Side-chain mutations in a minibinder against an ArsR-family regulator

The target was a bacterial transcriptional regulator of the ArsR family.

Target sequence: MSESEKQARIFKVLSAETRVRMIELLKHQSLCVNALARSLDITPAAVSQHLRVLRDADIVVADKKGYFVHYRVNPHTLAWWSEMTMNLFETKE

Starting minibinder sequence: SSEEAIEEAKRLLERAINGEDVDEVANQIFGLFMDAAKNGDKELFKALMDIILDGAKKHPQVRDLVKYIILELRNFLGERFEELLQ

Predicted starting complex, target first:
Amino acid sequence: MSESEKQARIFKVLSAETRVRMIELLKHQSLCVNALARSLDITPAAVSQHLRVLRDADIVVADKKGYFVHYRVNPHTLAWWSEMTMNLFETKE
Amino acid sequence: SSEEAIEEAKRLLERAINGEDVDEVANQIFGLFMDAAKNGDKELFKALMDIILDGAKKHPQVRDLVKYIILELRNFLGERFEELLQ
């Protein structure tokens, strides 16, 4: 897979403002579906659908703690996405 | 309304006491607390807390459920958790 194909897949995941906002929230703490729904002012069902896309892309991971499933950013994937996209946004003379 | 939230909390707690849908009950009760917190409704927040603490006192089978709801509330609300109970 070419670098541009990998980049395009990353940007496809990030094409929804909601998913970008979710990643930003989850960079700072682990949150359950209900907490995300309230922070984003959307339904828990909508959060679950977006979380499925993020989980399939390996950018978030789930961990069950008691009765709550907490989601957090996968730090390895986050770092890789940062590296993969950096050159595209850099300007060269 | 406050009355609707209180009745819903009692109904949810009864389901958990009977062992029904306990994970879903935890999430829905958490949601009721978070609605009260968002509105700054300390009176409702305290009423909901009284309900689940009373349930845990009377029904050992929901003790862990109530513990985890409180932990989740503390995790999300931080210092506001204690403020809402004042």

All structures and binding effects described here were predicted by computation, not measured.

The first variant, Asp54Glu, was predicted to be tolerated, with no real change from the starting design, which remained the template. Neither acid made lasting contact with the target from this position in the binder's helix 3, so the extra methylene group presumably had nothing to act on.

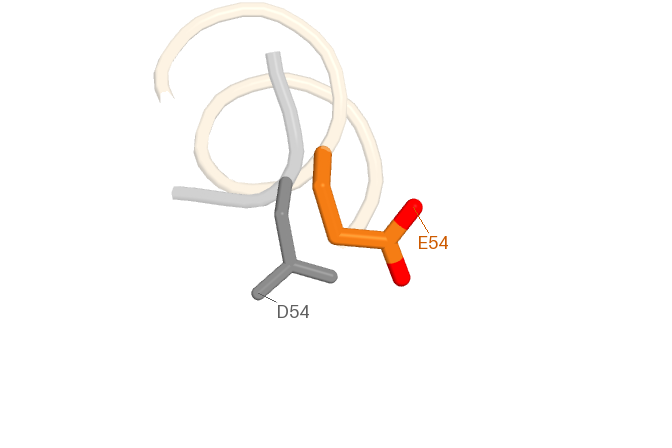
Asp54Glu, with the old side chain in gray and the new one in orange; target residues, blue in close-ups, are too distant to be drawn here. Here and below, any dashes link polar atoms that lie close in one sampled model; some don't hold up in repeat predictions, and the text doesn't count them.

With Phe76Asn, in helix 4, computed binding went down sharply. The phenylalanine had rested against Leu31 and Ala35 of the target, whereas the variant could not be placed with confidence. A small polar amide was probably a poor partner for these nonpolar side chains.

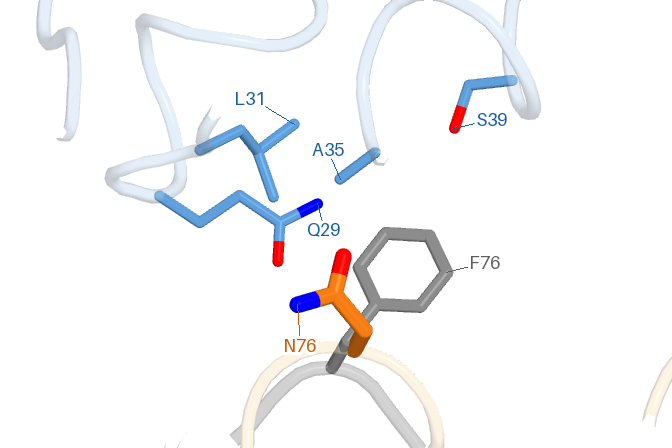
Phe76Asn, shown with target residues Gln29, Leu31, Ala35 and Ser39.

Tyr68Leu, also in helix 4, came out far behind in the prediction. The binder's tyrosine had lain along target residues Lys65, Gly66 and Tyr67, and with leucine no reliable arrangement of the complex emerged. The branched side chain may have fitted awkwardly on a surface that had accommodated a flat ring.

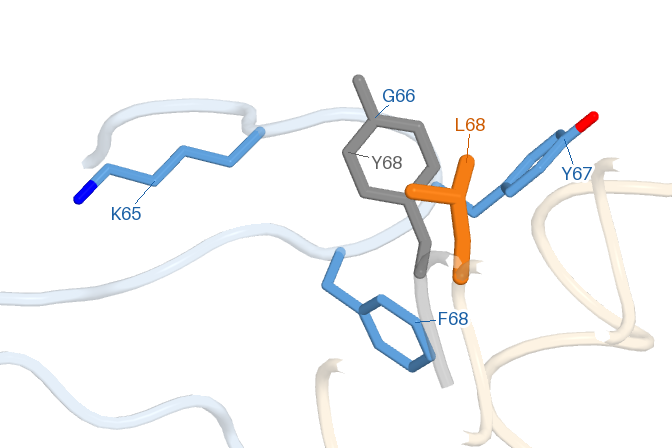
Tyr68Leu beside Lys65, Gly66, Tyr67 and Phe68 of the target.

Met34Leu, in helix 2, was predicted to be strongly advantageous and became the template. Leucine kept the methionine's packing against target Arg38 and added a hydrogen bond to it through its own backbone, while the backbone bond from binder Gly31 to that arginine disappeared. The binder's Lys38 and Phe76 now also touched Arg38, and its Asp23 met target Tyr67. The shorter, less flexible leucine, well suited to a helix, may have let the binder settle more closely around the arginine.

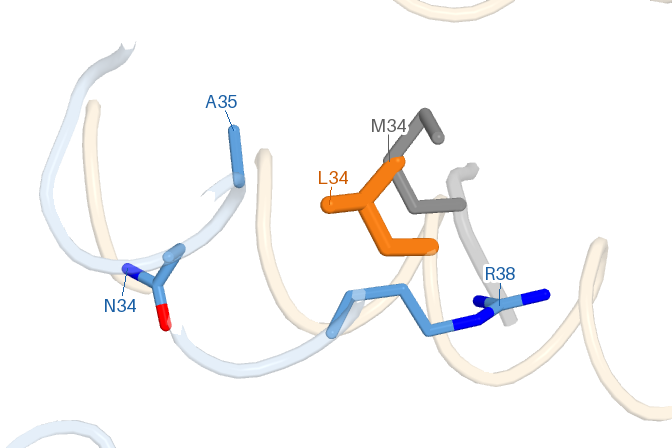
Met34Leu, with the target's Asn34, Ala35 and Arg38.

When Asn75Tyr was added in helix 4, computed binding went up. The asparagine had made no persistent contact, but tyrosine packed against target Gln29 and His70 and formed hydrogen bonds to both the backbone and the side chain of Ser30. Its long, hydroxyl-tipped ring apparently extended the interface to a loop that asparagine could not reach. The template now carried Met34Leu + Asn75Tyr.

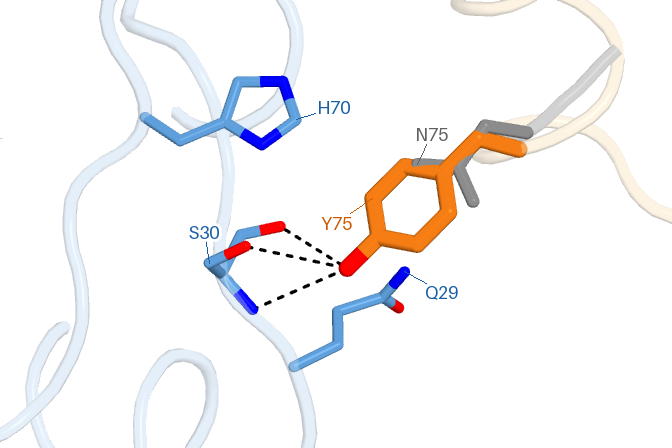
Asn75Tyr near target residues Gln29, Ser30 and His70.

Ala26Tyr was far inferior to this template by the score. The alanine, in helix 2, had sat against the target's Tyr67 and Phe68, and the variant had no dependable binding mode. A space that suited a methyl group was probably too tight for a phenol ring.

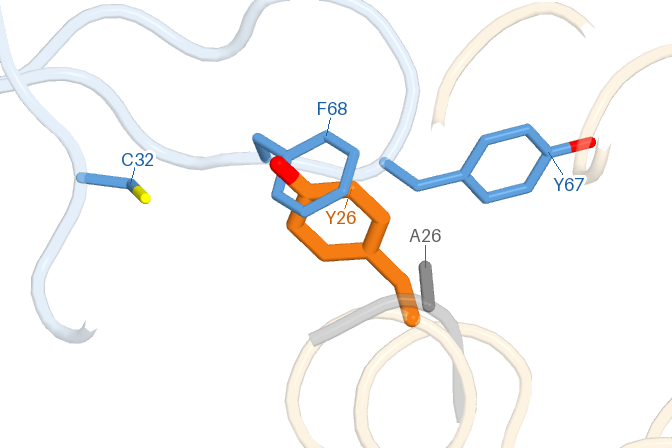
Ala26Tyr laid onto the template's pose, with target Cys32, Tyr67 and Phe68.

At the next position along, Asn27Thr came out behind in the prediction. The asparagine had hydrogen-bonded to the backbone of target Tyr67 and leaned on Phe68, while its own backbone bonded to target Asn34. Threonine retained only the bond to Asn34, suggesting that its shorter side chain could not span the distance covered by the amide.

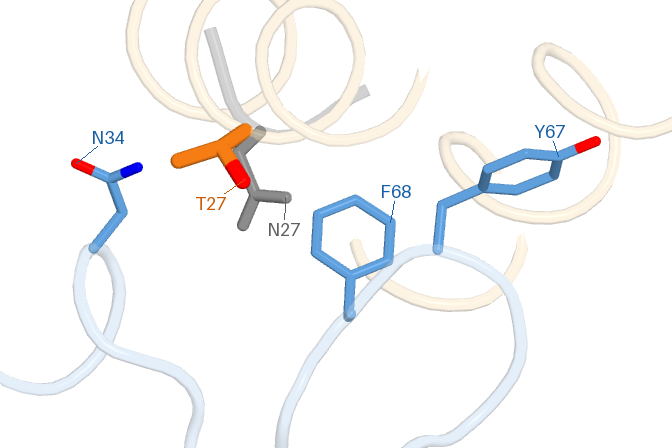
Asn27Thr, shown with Asn34, Tyr67 and Phe68 of the target.

Tyr75Glu was predicted to be damaging. Glutamate formed a salt bridge with target Lys65 but gave up the tyrosine's contacts with Gln29, Ser30 and His70. An ion pair between flexible side chains seemed insufficient to replace both ring packing and hydrogen bonding.

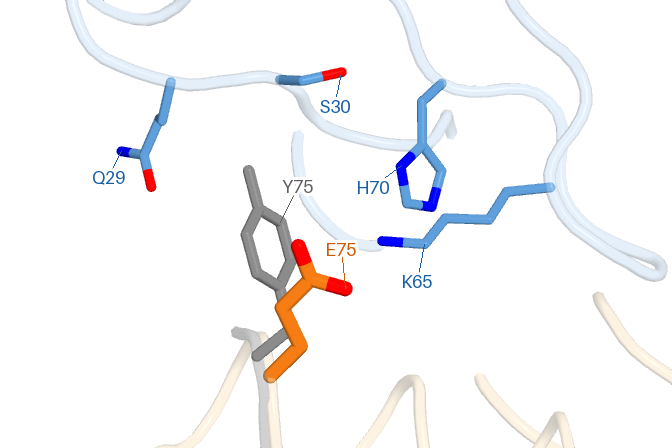
Tyr75Glu among target residues Gln29, Ser30, Lys65 and His70.

Lys38Arg, in helix 2, left computed binding about level. In the template the lysine formed a salt bridge with target Asp41, and arginine made the same pairing. The positive charge appeared to matter more than the group carrying it, and the template kept its lysine.

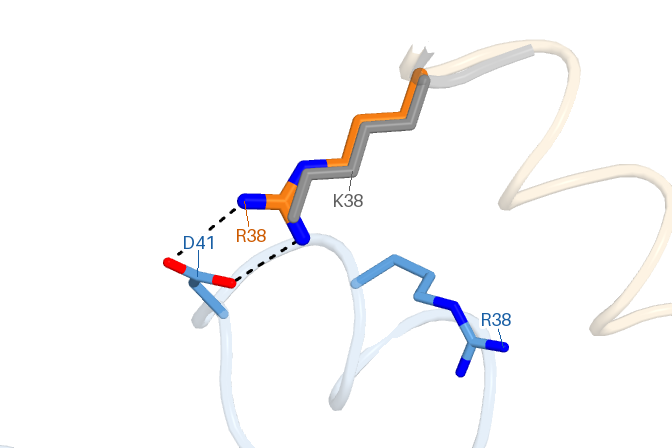
Lys38Arg, with the target's Arg38 and Asp41.

For Leu34Gln, computed binding went down steeply. The template's leucine had packed against target Asn34 and Arg38, whereas the glutamine variant could not be positioned reliably. Although both target residues are polar, their side chains also offer hydrocarbon surface, which leucine, and less effectively methionine, may have covered better than an amide could.

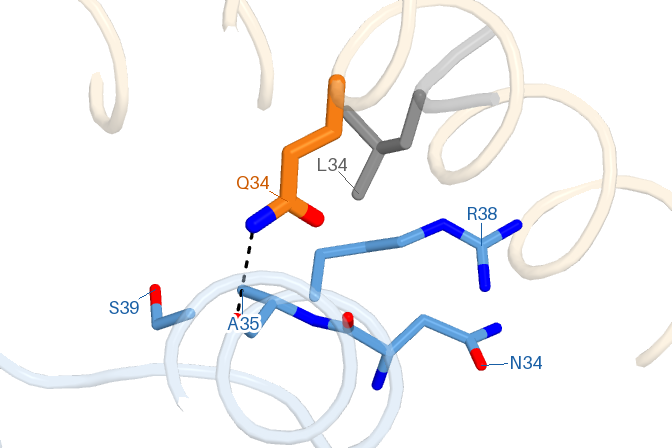
Leu34Gln beside target residues Asn34, Ala35, Arg38 and Ser39.

Glu72Gln, in helix 4, was predicted to be severely damaging. The glutamate had lain against target Phe68 and His70 and hydrogen-bonded to the histidine; after the mutation, the binder's placement became uncertain. Because glutamine is nearly the same size, the result pointed to a need for the carboxylate, through either its charge or its strength as a hydrogen-bond acceptor.

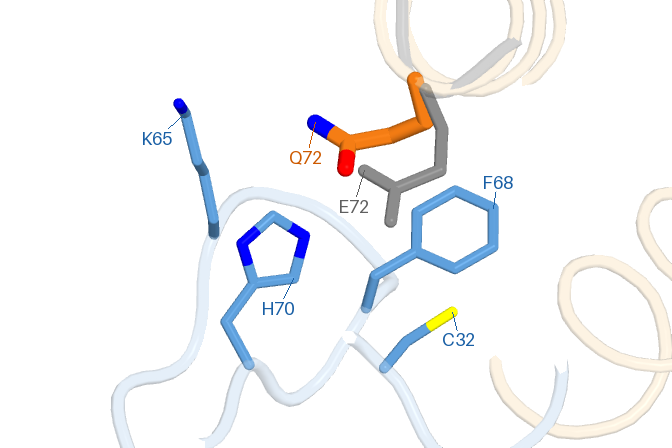
Glu72Gln superimposed on the template's pose, with target Cys32, Lys65, Phe68 and His70.

Tyr75Lys came out a long way behind in the prediction. Lysine held none of the tyrosine's contacts with target Gln29, Ser30 and His70 and found no stable partner of its own. Binder Ile69 also lost its packing against target Phe68, as did binder Glu72 against His70, although the binder's Tyr68 gained contact with Phe68 and a hydrogen bond to the backbone of target Lys65. Repulsion from Lys65 might explain why lysine fared worse here than glutamate.

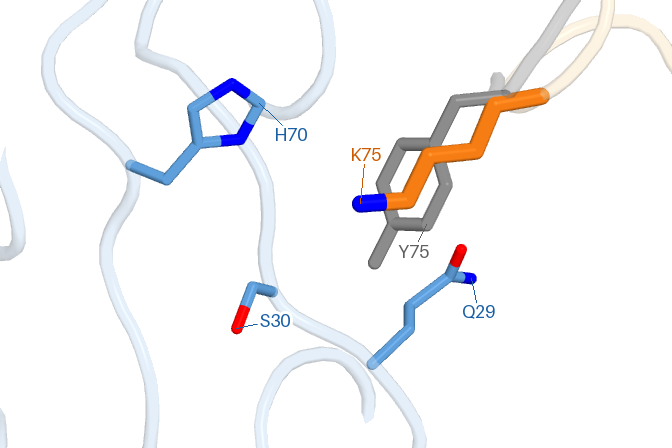
Tyr75Lys, shown with the target's Gln29, Ser30 and His70.

By the score, Glu72Thr was greatly inferior. No trustworthy complex was obtained once the glutamate that engaged target Phe68 and His70 had been replaced. Threonine lacks both its reach and its charge, and the earlier glutamine result suggested that reach alone would not have sufficed.

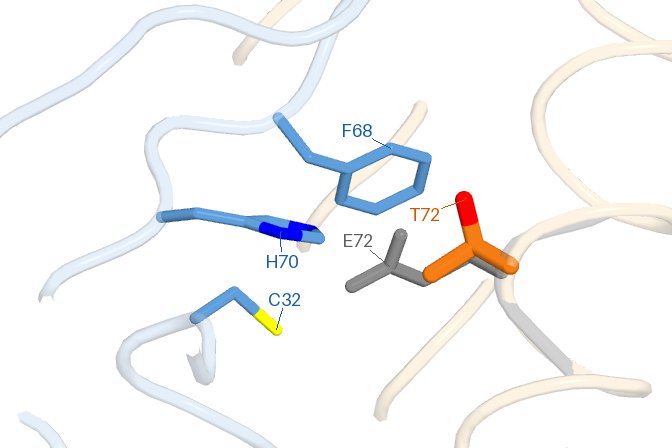
Glu72Thr laid onto the template's pose, beside target Cys32, Phe68 and His70.

With Asn27Leu, computed binding went down. Leucine preserved the backbone hydrogen bond to target Asn34 and the contact with Phe68, and added packing against Asn34, but it could not bond to the backbone of Tyr67. Threonine had lost that same bond, making it the likeliest reason for the preference for asparagine.

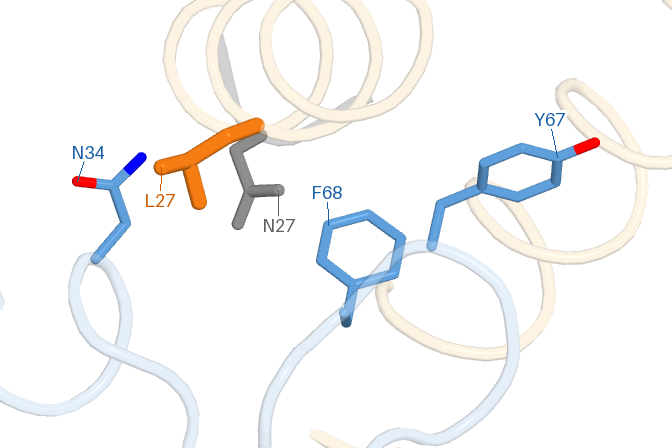
Asn27Leu near Asn34, Tyr67 and Phe68 of the target.

Phe76Met was inferior to the template by the score. Where the ring had spanned target Leu31, Ala35 and Arg38, methionine touched only Ala35. Together with the heavier loss seen with asparagine in the starting design, this suggested that nonpolar character helped, but that covering the patch took a broad ring.

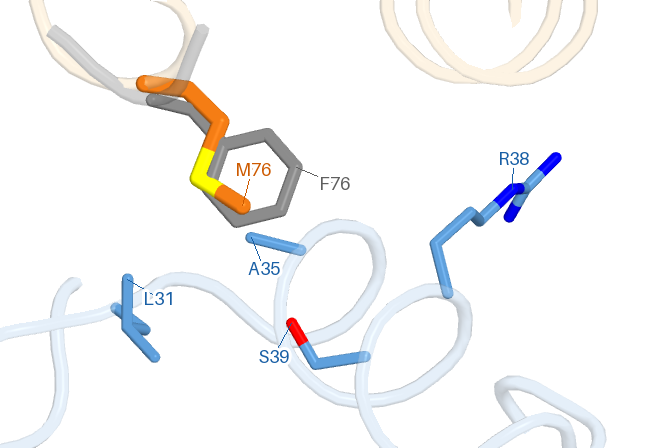
Phe76Met, with target residues Leu31, Ala35, Arg38 and Ser39.

Tyr68Ala was predicted to be tolerated, roughly matching the template without replacing it. Alanine still touched target Tyr67 but no longer Gly66. Elsewhere, binder Ile69 lost contact with target Phe68, and the backbone of binder Tyr75 gained a hydrogen bond to target Gln29. The ring therefore seemed dispensable, and the earlier cost of leucine may have reflected its shape, or the fact that it was tested without Met34Leu + Asn75Tyr.

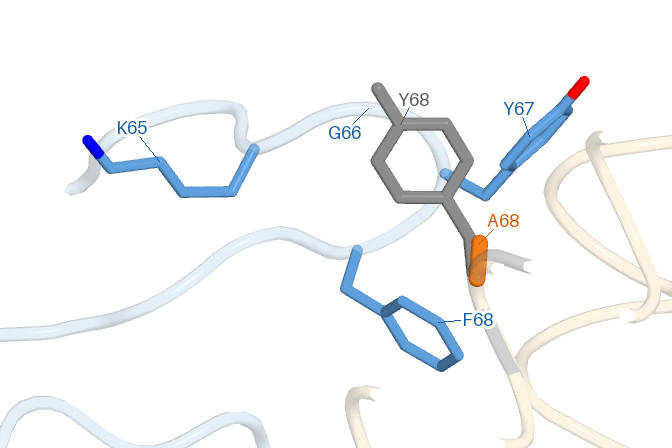
Tyr68Ala alongside the target's Lys65, Gly66, Tyr67 and Phe68.

Asp64Tyr, in helix 4, came out about even in the prediction and was not carried forward. Both side chains merely grazed target Tyr67, so the larger one apparently added little useful surface. The contact between binder Ile69 and target Phe68 again vanished without evident cost.

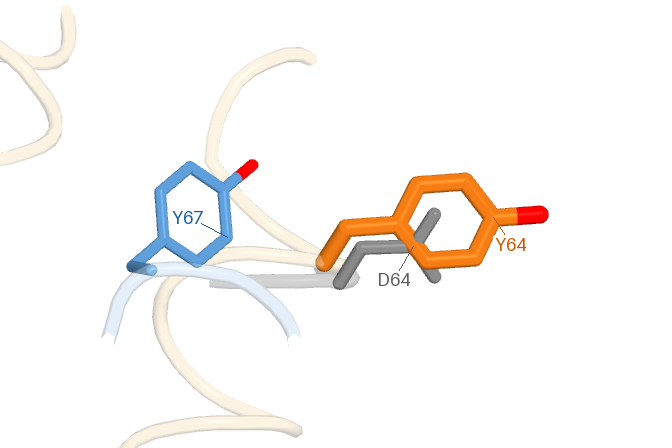
Asp64Tyr, shown with target Tyr67.

Ile69Trp, in the same helix, was predicted to be highly damaging. The isoleucine had rested against target Phe68, and with tryptophan the complex had no well-defined arrangement. Since other variants had shed this contact harmlessly, crowding by the bulky indole was a more plausible cause than the loss of isoleucine's packing.

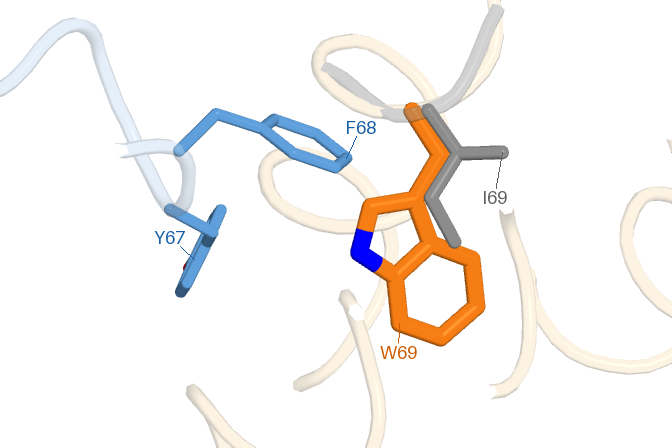
Ile69Trp superimposed on the template's pose, with target Tyr67 and Phe68.

The best design overall was Met34Leu + Asn75Tyr, which came out far ahead of the starting design in the prediction and had a confidently modelled interface.

Final minibinder sequence: SSEEAIEEAKRLLERAINGEDVDEVANQIFGLFLDAAKNGDKELFKALMDIILDGAKKHPQVRDLVKYIILELRYFLGERFEELLQ

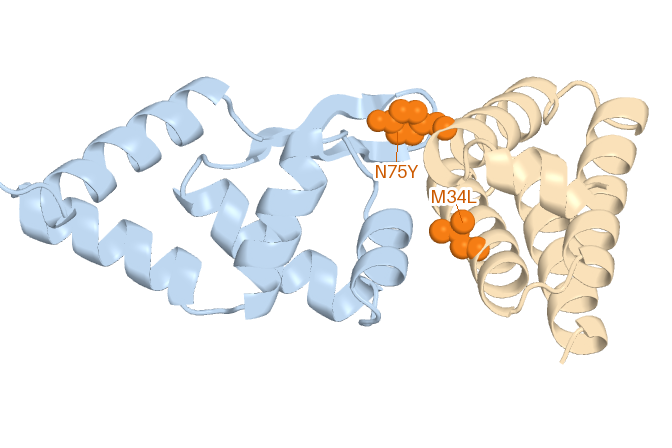
The whole final complex, with the target in pale blue, the binder in pale orange and the side chains introduced by Met34Leu + Asn75Tyr as orange spheres.

Taken together, the predictions favored a binder whose helices 2 and 4 gathered around the target's Tyr67 and Phe68. Near these rings they preferred a small residue at binder position 26, an asparagine at 27 able to bond to the target backbone, moderate bulk at 69, and a glutamate at 72 directed at target His70. The binder's Val22, Phe30 and Leu65 supplied further nonpolar packing, and its Asp23 paired with target Lys64, although none of these was tested by mutation.

Around this center, the predictions favored leucine at binder position 34 against target Arg38, tyrosine at 75 reaching target Gln29 and Ser30, and phenylalanine at 76 over target Leu31 and Ala35. Either lysine or arginine served at 38 opposite target Asp41, positions 54 and 64 were indifferent to the mutations tried, and 68 accepted alanine. They disfavored large aromatic residues at 26 and 69, polar amides at 34 and 76, methionine at 76, either charge at 75, leucine at 68 in the starting design, and any tested replacement of Asn27 or Glu72.